Engineer: Which surface of the target does the binder cover? The target is a HypC/HybG/HupF family hydrogenase formation chaperone from Actinomycetes, and the binder is a nanobody.

Target: MCLGIPGQVIELVDTGPHLAKVEVNGIKRTISIRLLAEQNVVAGDWVLVHVGFAMAKIDQHEADLTLDAVKKMGQSYFDELDAFQSTAII

Starting nanobody: QVQLVEYGGGSVQAGGYLRLSCVASGSTSSIDLVGWYRQAPGKERELVASIFTTGIIKYADSVKGRFTISRDNAKNTVYLQMNSLKPEDTAVYYCAAFSAEDLPKEYWGQGTQVTVSS

A model of the two together, with the target as the first chain:
């Protein structure tokens, strides 16, 4: 099961209570953190990203392991990165 | 615009089951994610289950193994099958639809009451 790609929260976006700018592999996009509204997401946190949404909050260790594993999966990694880069949010 | 209407709420005894439906109408092609939320008196609204158009599903820990979310694209309907109901499941259940296109948009139904008596 594809569970998303790790990204690091850069900042919360003032234009909405559930938006955050997230960096994946040097690429920054604004995504929805609505699914994590109860978890007090802050800058510096790591999240798993899928098609413009943050799905889960993860720690640095999990992010490092997940990123290493996802990169070894080849096509799945590129598919998630493409979806992230296609996010048109602000 | 998207309109959401919830069906299937009601009263049931503990151990029972209910099936909720969320029927979407309007410009539904932009919806990326549909979720069920609930709010008990005096508590904050919490996620129960969500389903992406890609098929990925997320459940709250408190309902895993008891609730199942599914969808019927032909009917623009998302279901929540609730089994092994507990009094703690008593709440108003809301359907929500989310779009990440451009600026994220959120659409909410008016809610349906679920009451589980011991």
């Amino acid at each position: 099961m594809c569970l998303g790609i790790p990204g690091q929260v850069i900042e919360l976006v003032d234009t909405g209570p559930h938006l955050a700018k997230v960096e994946v592999n040097g690429i920054k996009r604004t995504i929805s953190i609505r699914l994590l509204a109860e978890q007090n997401v802050v800058a510096g946190d790591w999240v798993l990203v899928h098609v413009g949404f943050a799905m889960a909050k993860i720690d640095q260790h999990e992010a490092d392991l997940t990123l290493d594993a996802v990169k070894k999966m080849g096509q799945s990694y590129f598919d998630e990165l493409d979806a992230f880069q296609s996010t048109a949010i602000i | 615009q998207v309109q959401l209407v919830e069906y299937g709420g009601g009263s049931v005894q503990a151990g029972g089951y209910l099936r909720l439906s969320c029927v979407a109408s309007g410009s539904t092609s932009s919806i990326d994610l549909v979720g069920w939320y609930r709010q008990a008196p005096g508590k904050e609204r919490e996620l129960v289950a969500s389903i992406f158009t890609t098929g990925i599903i997320k459940y709250a820990d408190s309902v895993k193994g008891r609730f199942t979310i599914s969808r019927d694209n032909a009917k623009n309907t998302v279901y929540l099958q609730m089994n092994s109901l507990k009094p703690e499941d008593t709440a108003v259940y809301y359907c929500a639809a989310f779009s990440a296109e451009d600026l994220p948009k959120e659409y909410w139904g008016q809610g349906t009451q679920v009451t589980v008596s011991s």

Analyst: It covers a largely hydrophobic patch around target L35, H50, V51, F53 and M55, with R34 alongside. Numbering is sequential along each chain, with no antibody scheme. All structures and binding changes here are computed, and none is confirmed by measurement.

Engineer: What does P104D do in the binder's CDR3?

Analyst: Predicted affinity is higher, so it enters the working design. The proline lay against target L19, while the aspartate has no lasting partner. Binder L103 now reaches target L19 and T30, and binder I56 reaches M55, though binder D32 and A100 leave F53. Removing the rigid proline may let the loop settle differently.

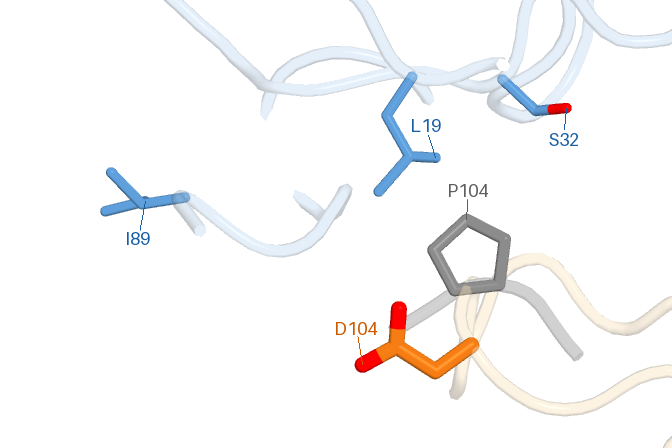
P104D near target L19, S32 and I89, with the old side chain gray, the new one orange and target residues blue. Only one of the repeated predictions is pictured each time, with dashes for its possible hydrogen bonds; the description keeps to bonds found in a majority of the models.

Engineer: And K58R in CDR2, with L103I and D104N?

Analyst: Predicted affinity is about the same, so the working design stays. Arginine keeps the lysine's hydrogen bond to the target M55 backbone but loses L35. Isoleucine holds target L19 and T30 without I31, and asparagine only grazes L19. These conservative swaps seem to preserve the main interactions.

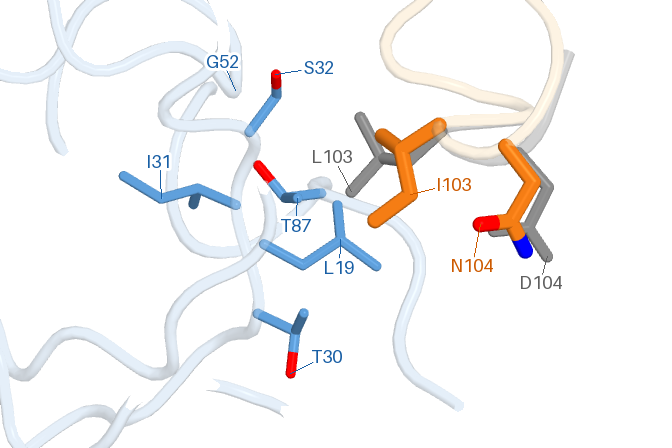
L103I and D104N with target L19, T30, I31 and S32.

Engineer: What about L33R in CDR1, with K58Y?

Analyst: The variant is predicted to bind far worse, and no reliable pose emerges. Binder L33 sat against target L35 and F53, a greasy site that probably disfavors a charge. Tyrosine also replaces the lysine that bonded to target M55. Either could be responsible.

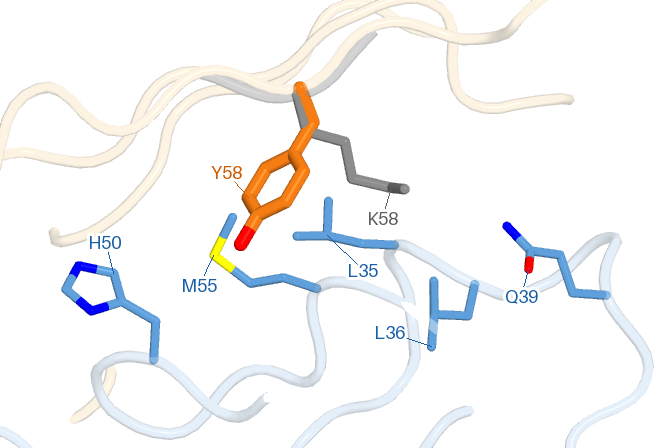
K58Y laid onto the working design's pose, near target L35, Q39 and M55.

Engineer: Suppose L33W comes with S50V and F52L in CDR2?

Analyst: Predicted affinity is far lower, with the binder's placement uncertain. Binder F52 lay among target L35, H50, V51, F53 and M55, and leucine may underfill that space. Tryptophan and valine add bulk near target L35 and might crowd it, but the effects can't be separated.

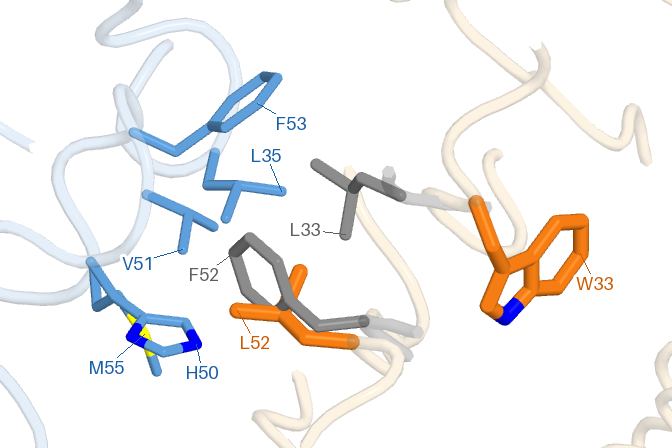
F52L and L33W laid onto the working design's pose, among target L35, H50, V51, F53 and M55.

Engineer: How do I56M in CDR2 and L103F fare?

Analyst: This pair is predicted to bind better, and both carry forward. Methionine keeps the isoleucine's contacts with target L3, H50 and M55 and adds C2. Phenylalanine keeps target L19 and I31, trading T30 for S32 and I89, while binder A100 returns to F53. Broader hydrophobic coverage is a plausible reason.

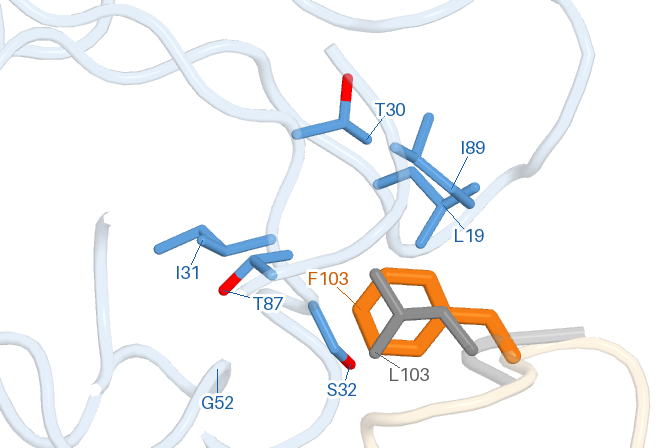
L103F with target L19, T30, I31, S32 and I89.

Engineer: What follows from S50G, with F98Q and F103P in CDR3?

Analyst: Predicted affinity is higher, and all three join the working design. Glutamine gives up the phenylalanine's contact with target R34, keeps F53 and hydrogen-bonds to S32. Proline retains target I31 and I89, with a backbone hydrogen bond to H18. Glycine loses only a glancing touch on target L35. Elsewhere, binder E101 pairs backbones with target A88, binder Y37 meets R34, and binder D32 regains F53. The new hydrogen bonds may help, though the credit belongs to the set.

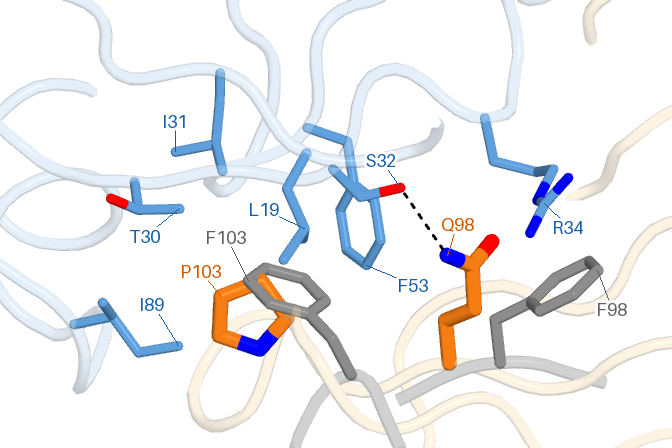
F103P and F98Q with target I31, S32, R34, F53 and I89.

Engineer: And Q98R with E106D, both in CDR3?

Analyst: The variant is predicted to bind far worse and has no dependable pose. Binder Q98 bonded to target S32, and binder E106 formed a salt bridge with R34. Arginine may be too large there, or be repelled by target R34, while aspartate keeps the charge with less reach.

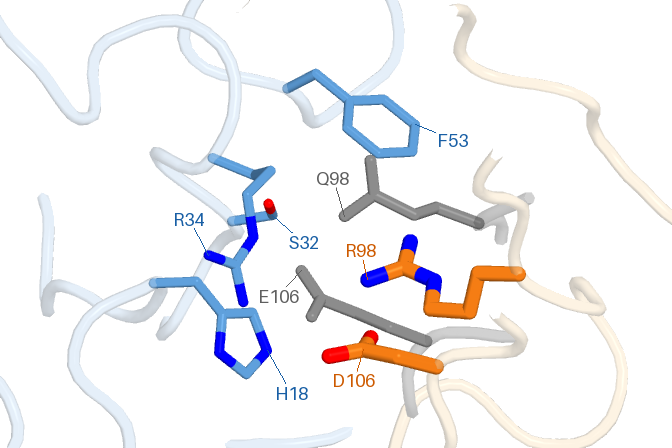
Q98R and E106D laid onto the working design's pose, near target H18, S32, R34 and F53.

Engineer: What does K58Y do alone?

Analyst: Predicted affinity is far lower, and the model can't place the binder with confidence. The lysine lay along target L35 and M55 and bonded to the M55 backbone. A stiff ring probably can't follow that path as lysine or arginine can. This mutation could alone account for the earlier result with L33R.

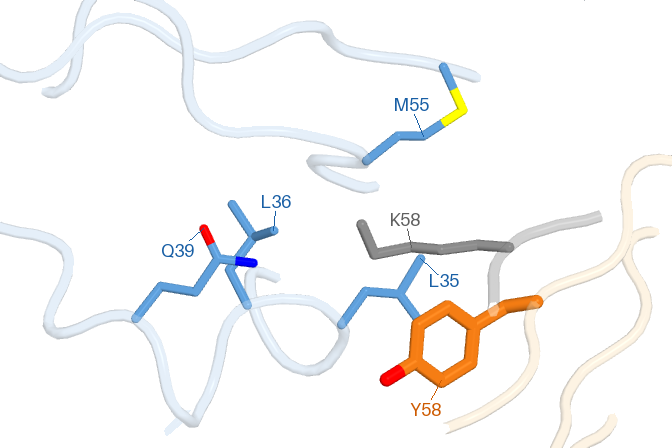
K58Y with target L35, L36, Q39 and M55.

Engineer: How about L33N, K58R and D104A?

Analyst: Together they are predicted to bind far worse, leaving the pose unresolved. Binder D104 had come to rest against target I89, and alanine might lose that. Since K58R appeared earlier without a predicted penalty, I suspect the polar asparagine against target L35 and F53, but it isn't isolated.

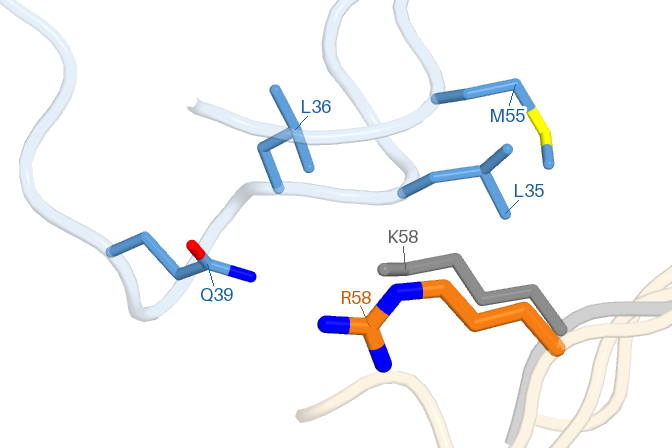
K58R laid onto the working design's pose, near target L35, Q39 and M55.

Engineer: What happens with T54K in CDR2, plus P103V?

Analyst: Predicted affinity drops a long way. Threonine packed against target H50 and hydrogen-bonded to it, whereas lysine finds no stable contact. Valine touches target L19 and S32 in place of the proline's H18, I31 and I89. Binder E101 loses target A88, and binder D32 and A100 leave F53, suggesting a wider disturbance.

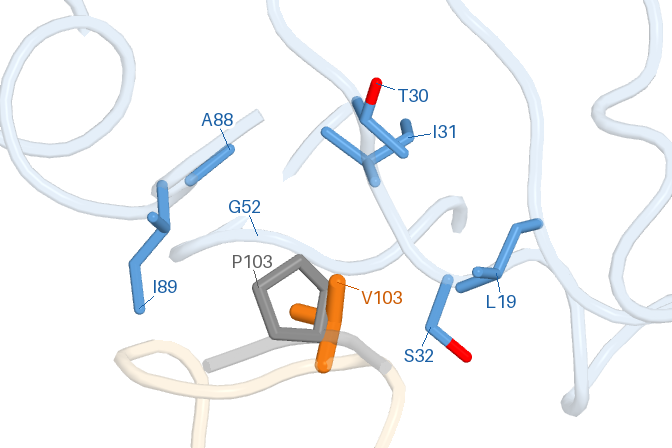
P103V with target L19, I31, S32, A88 and I89.

Engineer: And tyrosines, with T54Y and E106Y?

Analyst: This variant is predicted to bind far worse, with no trustworthy pose. Tyrosine can't replace the binder glutamate's salt bridge to target R34, and it is probably too long to reproduce the threonine's bond to H50.

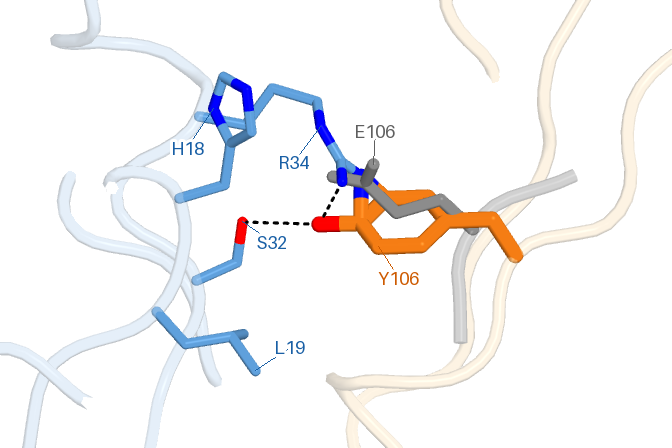
E106Y with target H18, L19, S32 and R34.

Engineer: What about D32N in CDR1, with D102R in CDR3?

Analyst: Predicted affinity is higher, and the working design takes both. Asparagine keeps target F53 and adds V51, perhaps because a neutral side chain sits more easily on that hydrophobic patch. Binder A100 gains a backbone hydrogen bond to target T87. Binder residue 102 only brushes A88 before and after, so contacts don't explain any part it plays.

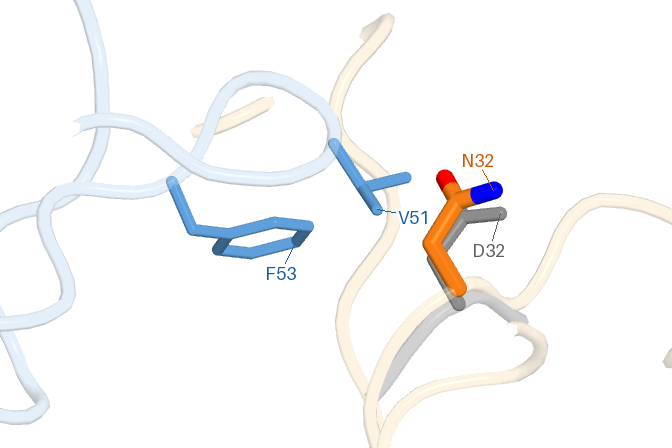
D32N with target V51 and F53.

Engineer: How does A100G in CDR3 go with E106D?

Analyst: The pair is predicted to bind far worse. Alanine rested on target G52 and F53 and bonded to T87, while glycine merely skims them. Aspartate keeps the salt bridge to target R34 but loses P17. Binder N32 also leaves target V51 and F53, and binder E46 leaves E38. Losing the methyl group may loosen the loop, though the shorter acid could contribute.

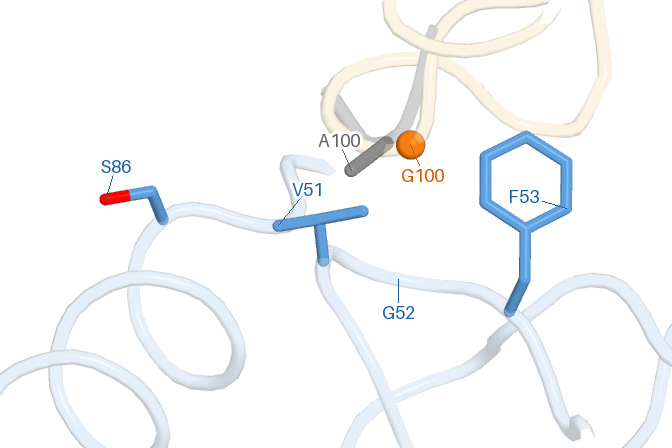
A100G with target V51, G52, F53 and S86.

Engineer: And T54L by itself?

Analyst: Predicted affinity is lower. Leucine loses both the packing and the hydrogen bond to target H50, only grazing V51, and binder P103 slips off T87. With the lysine and tyrosine variants, this suggests the site suits a small hydrogen-bonding residue.

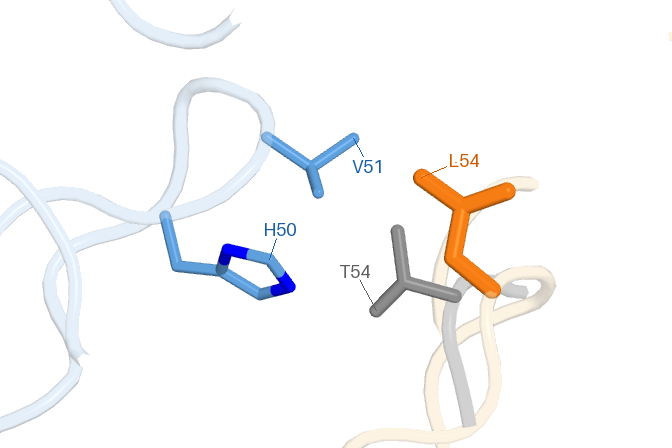
T54L with target H50 and V51.

Engineer: What do S99D and P103Q do in CDR3?

Analyst: They are predicted to bind far worse. Serine only skimmed target F53, and aspartate has no regular partner. Glutamine abandons the proline's site on target L19, I31, S32, T87 and I89 for G52 and F53. Binder Q98 loses its bond to S32, and binder N32 swaps its packing for a hydrogen bond to the V51 backbone. The loop appears to shift out of place.

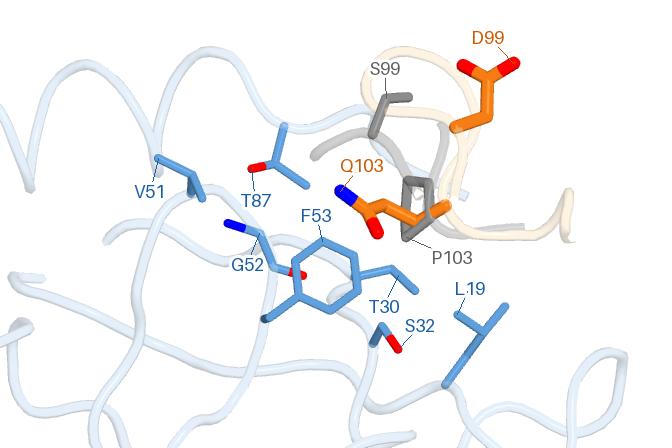
P103Q and S99D with target L19, S32, V51, G52, F53 and T87.

Engineer: And F52Y in CDR2?

Analyst: Predicted affinity is far lower, and no convincing pose remains. The mutation adds just a hydroxyl to the ring enclosed by target L35, H50, V51, F53 and M55. That pocket probably lacks room or a partner for it.

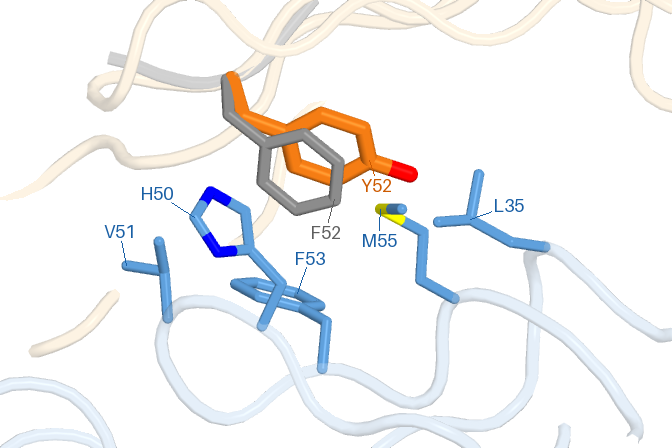
F52Y laid onto the working design's pose, among target L35, H50, V51, F53 and M55.

Engineer: Which design comes out best overall?

Analyst: The one carrying D32N, S50G, I56M, F98Q, D102R, L103P and P104D. It is predicted to bind far better than the start, with a confidently modelled interface.

Final nanobody: QVQLVEYGGGSVQAGGYLRLSCVASGSTSSINLVGWYRQAPGKERELVAGIFTTGMIKYADSVKGRFTISRDNAKNTVYLQMNSLKPEDTAVYYCAAQSAERPDKEYWGQGTQVTVSS

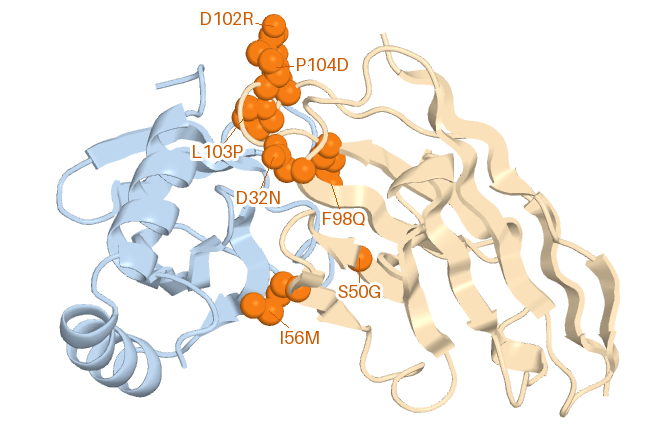
The final complex, with the target pale blue, the binder pale orange and side chains that differ from the start as orange spheres.

Engineer: So what does this target want from a binder?

Analyst: The predictions favor a close hydrophobic fit around target L35 and F53, supplied by binder F52 and L33. Beside it, they favor small, polar T54 at target H50 and slender K58 bonding to the M55 backbone. These have the clearest support at binder 52, 54 and 58, where single mutations lower predicted affinity.

From combined mutations, they favor flexible, nonpolar M56 near target L3 and M55, neutral N32 and small A100 against F53, and Q98 bonding to S32. They also favor P103 against target I31 and I89, no proline at binder 104, and acidic E106 facing R34.

On the binder, they argue against tyrosine at 52 or 58 and larger residues at 54. Less certainly, they disfavor polar or bulky replacements at 33, arginine at 98, glycine at 100, valine or glutamine at 103, and replacing E106.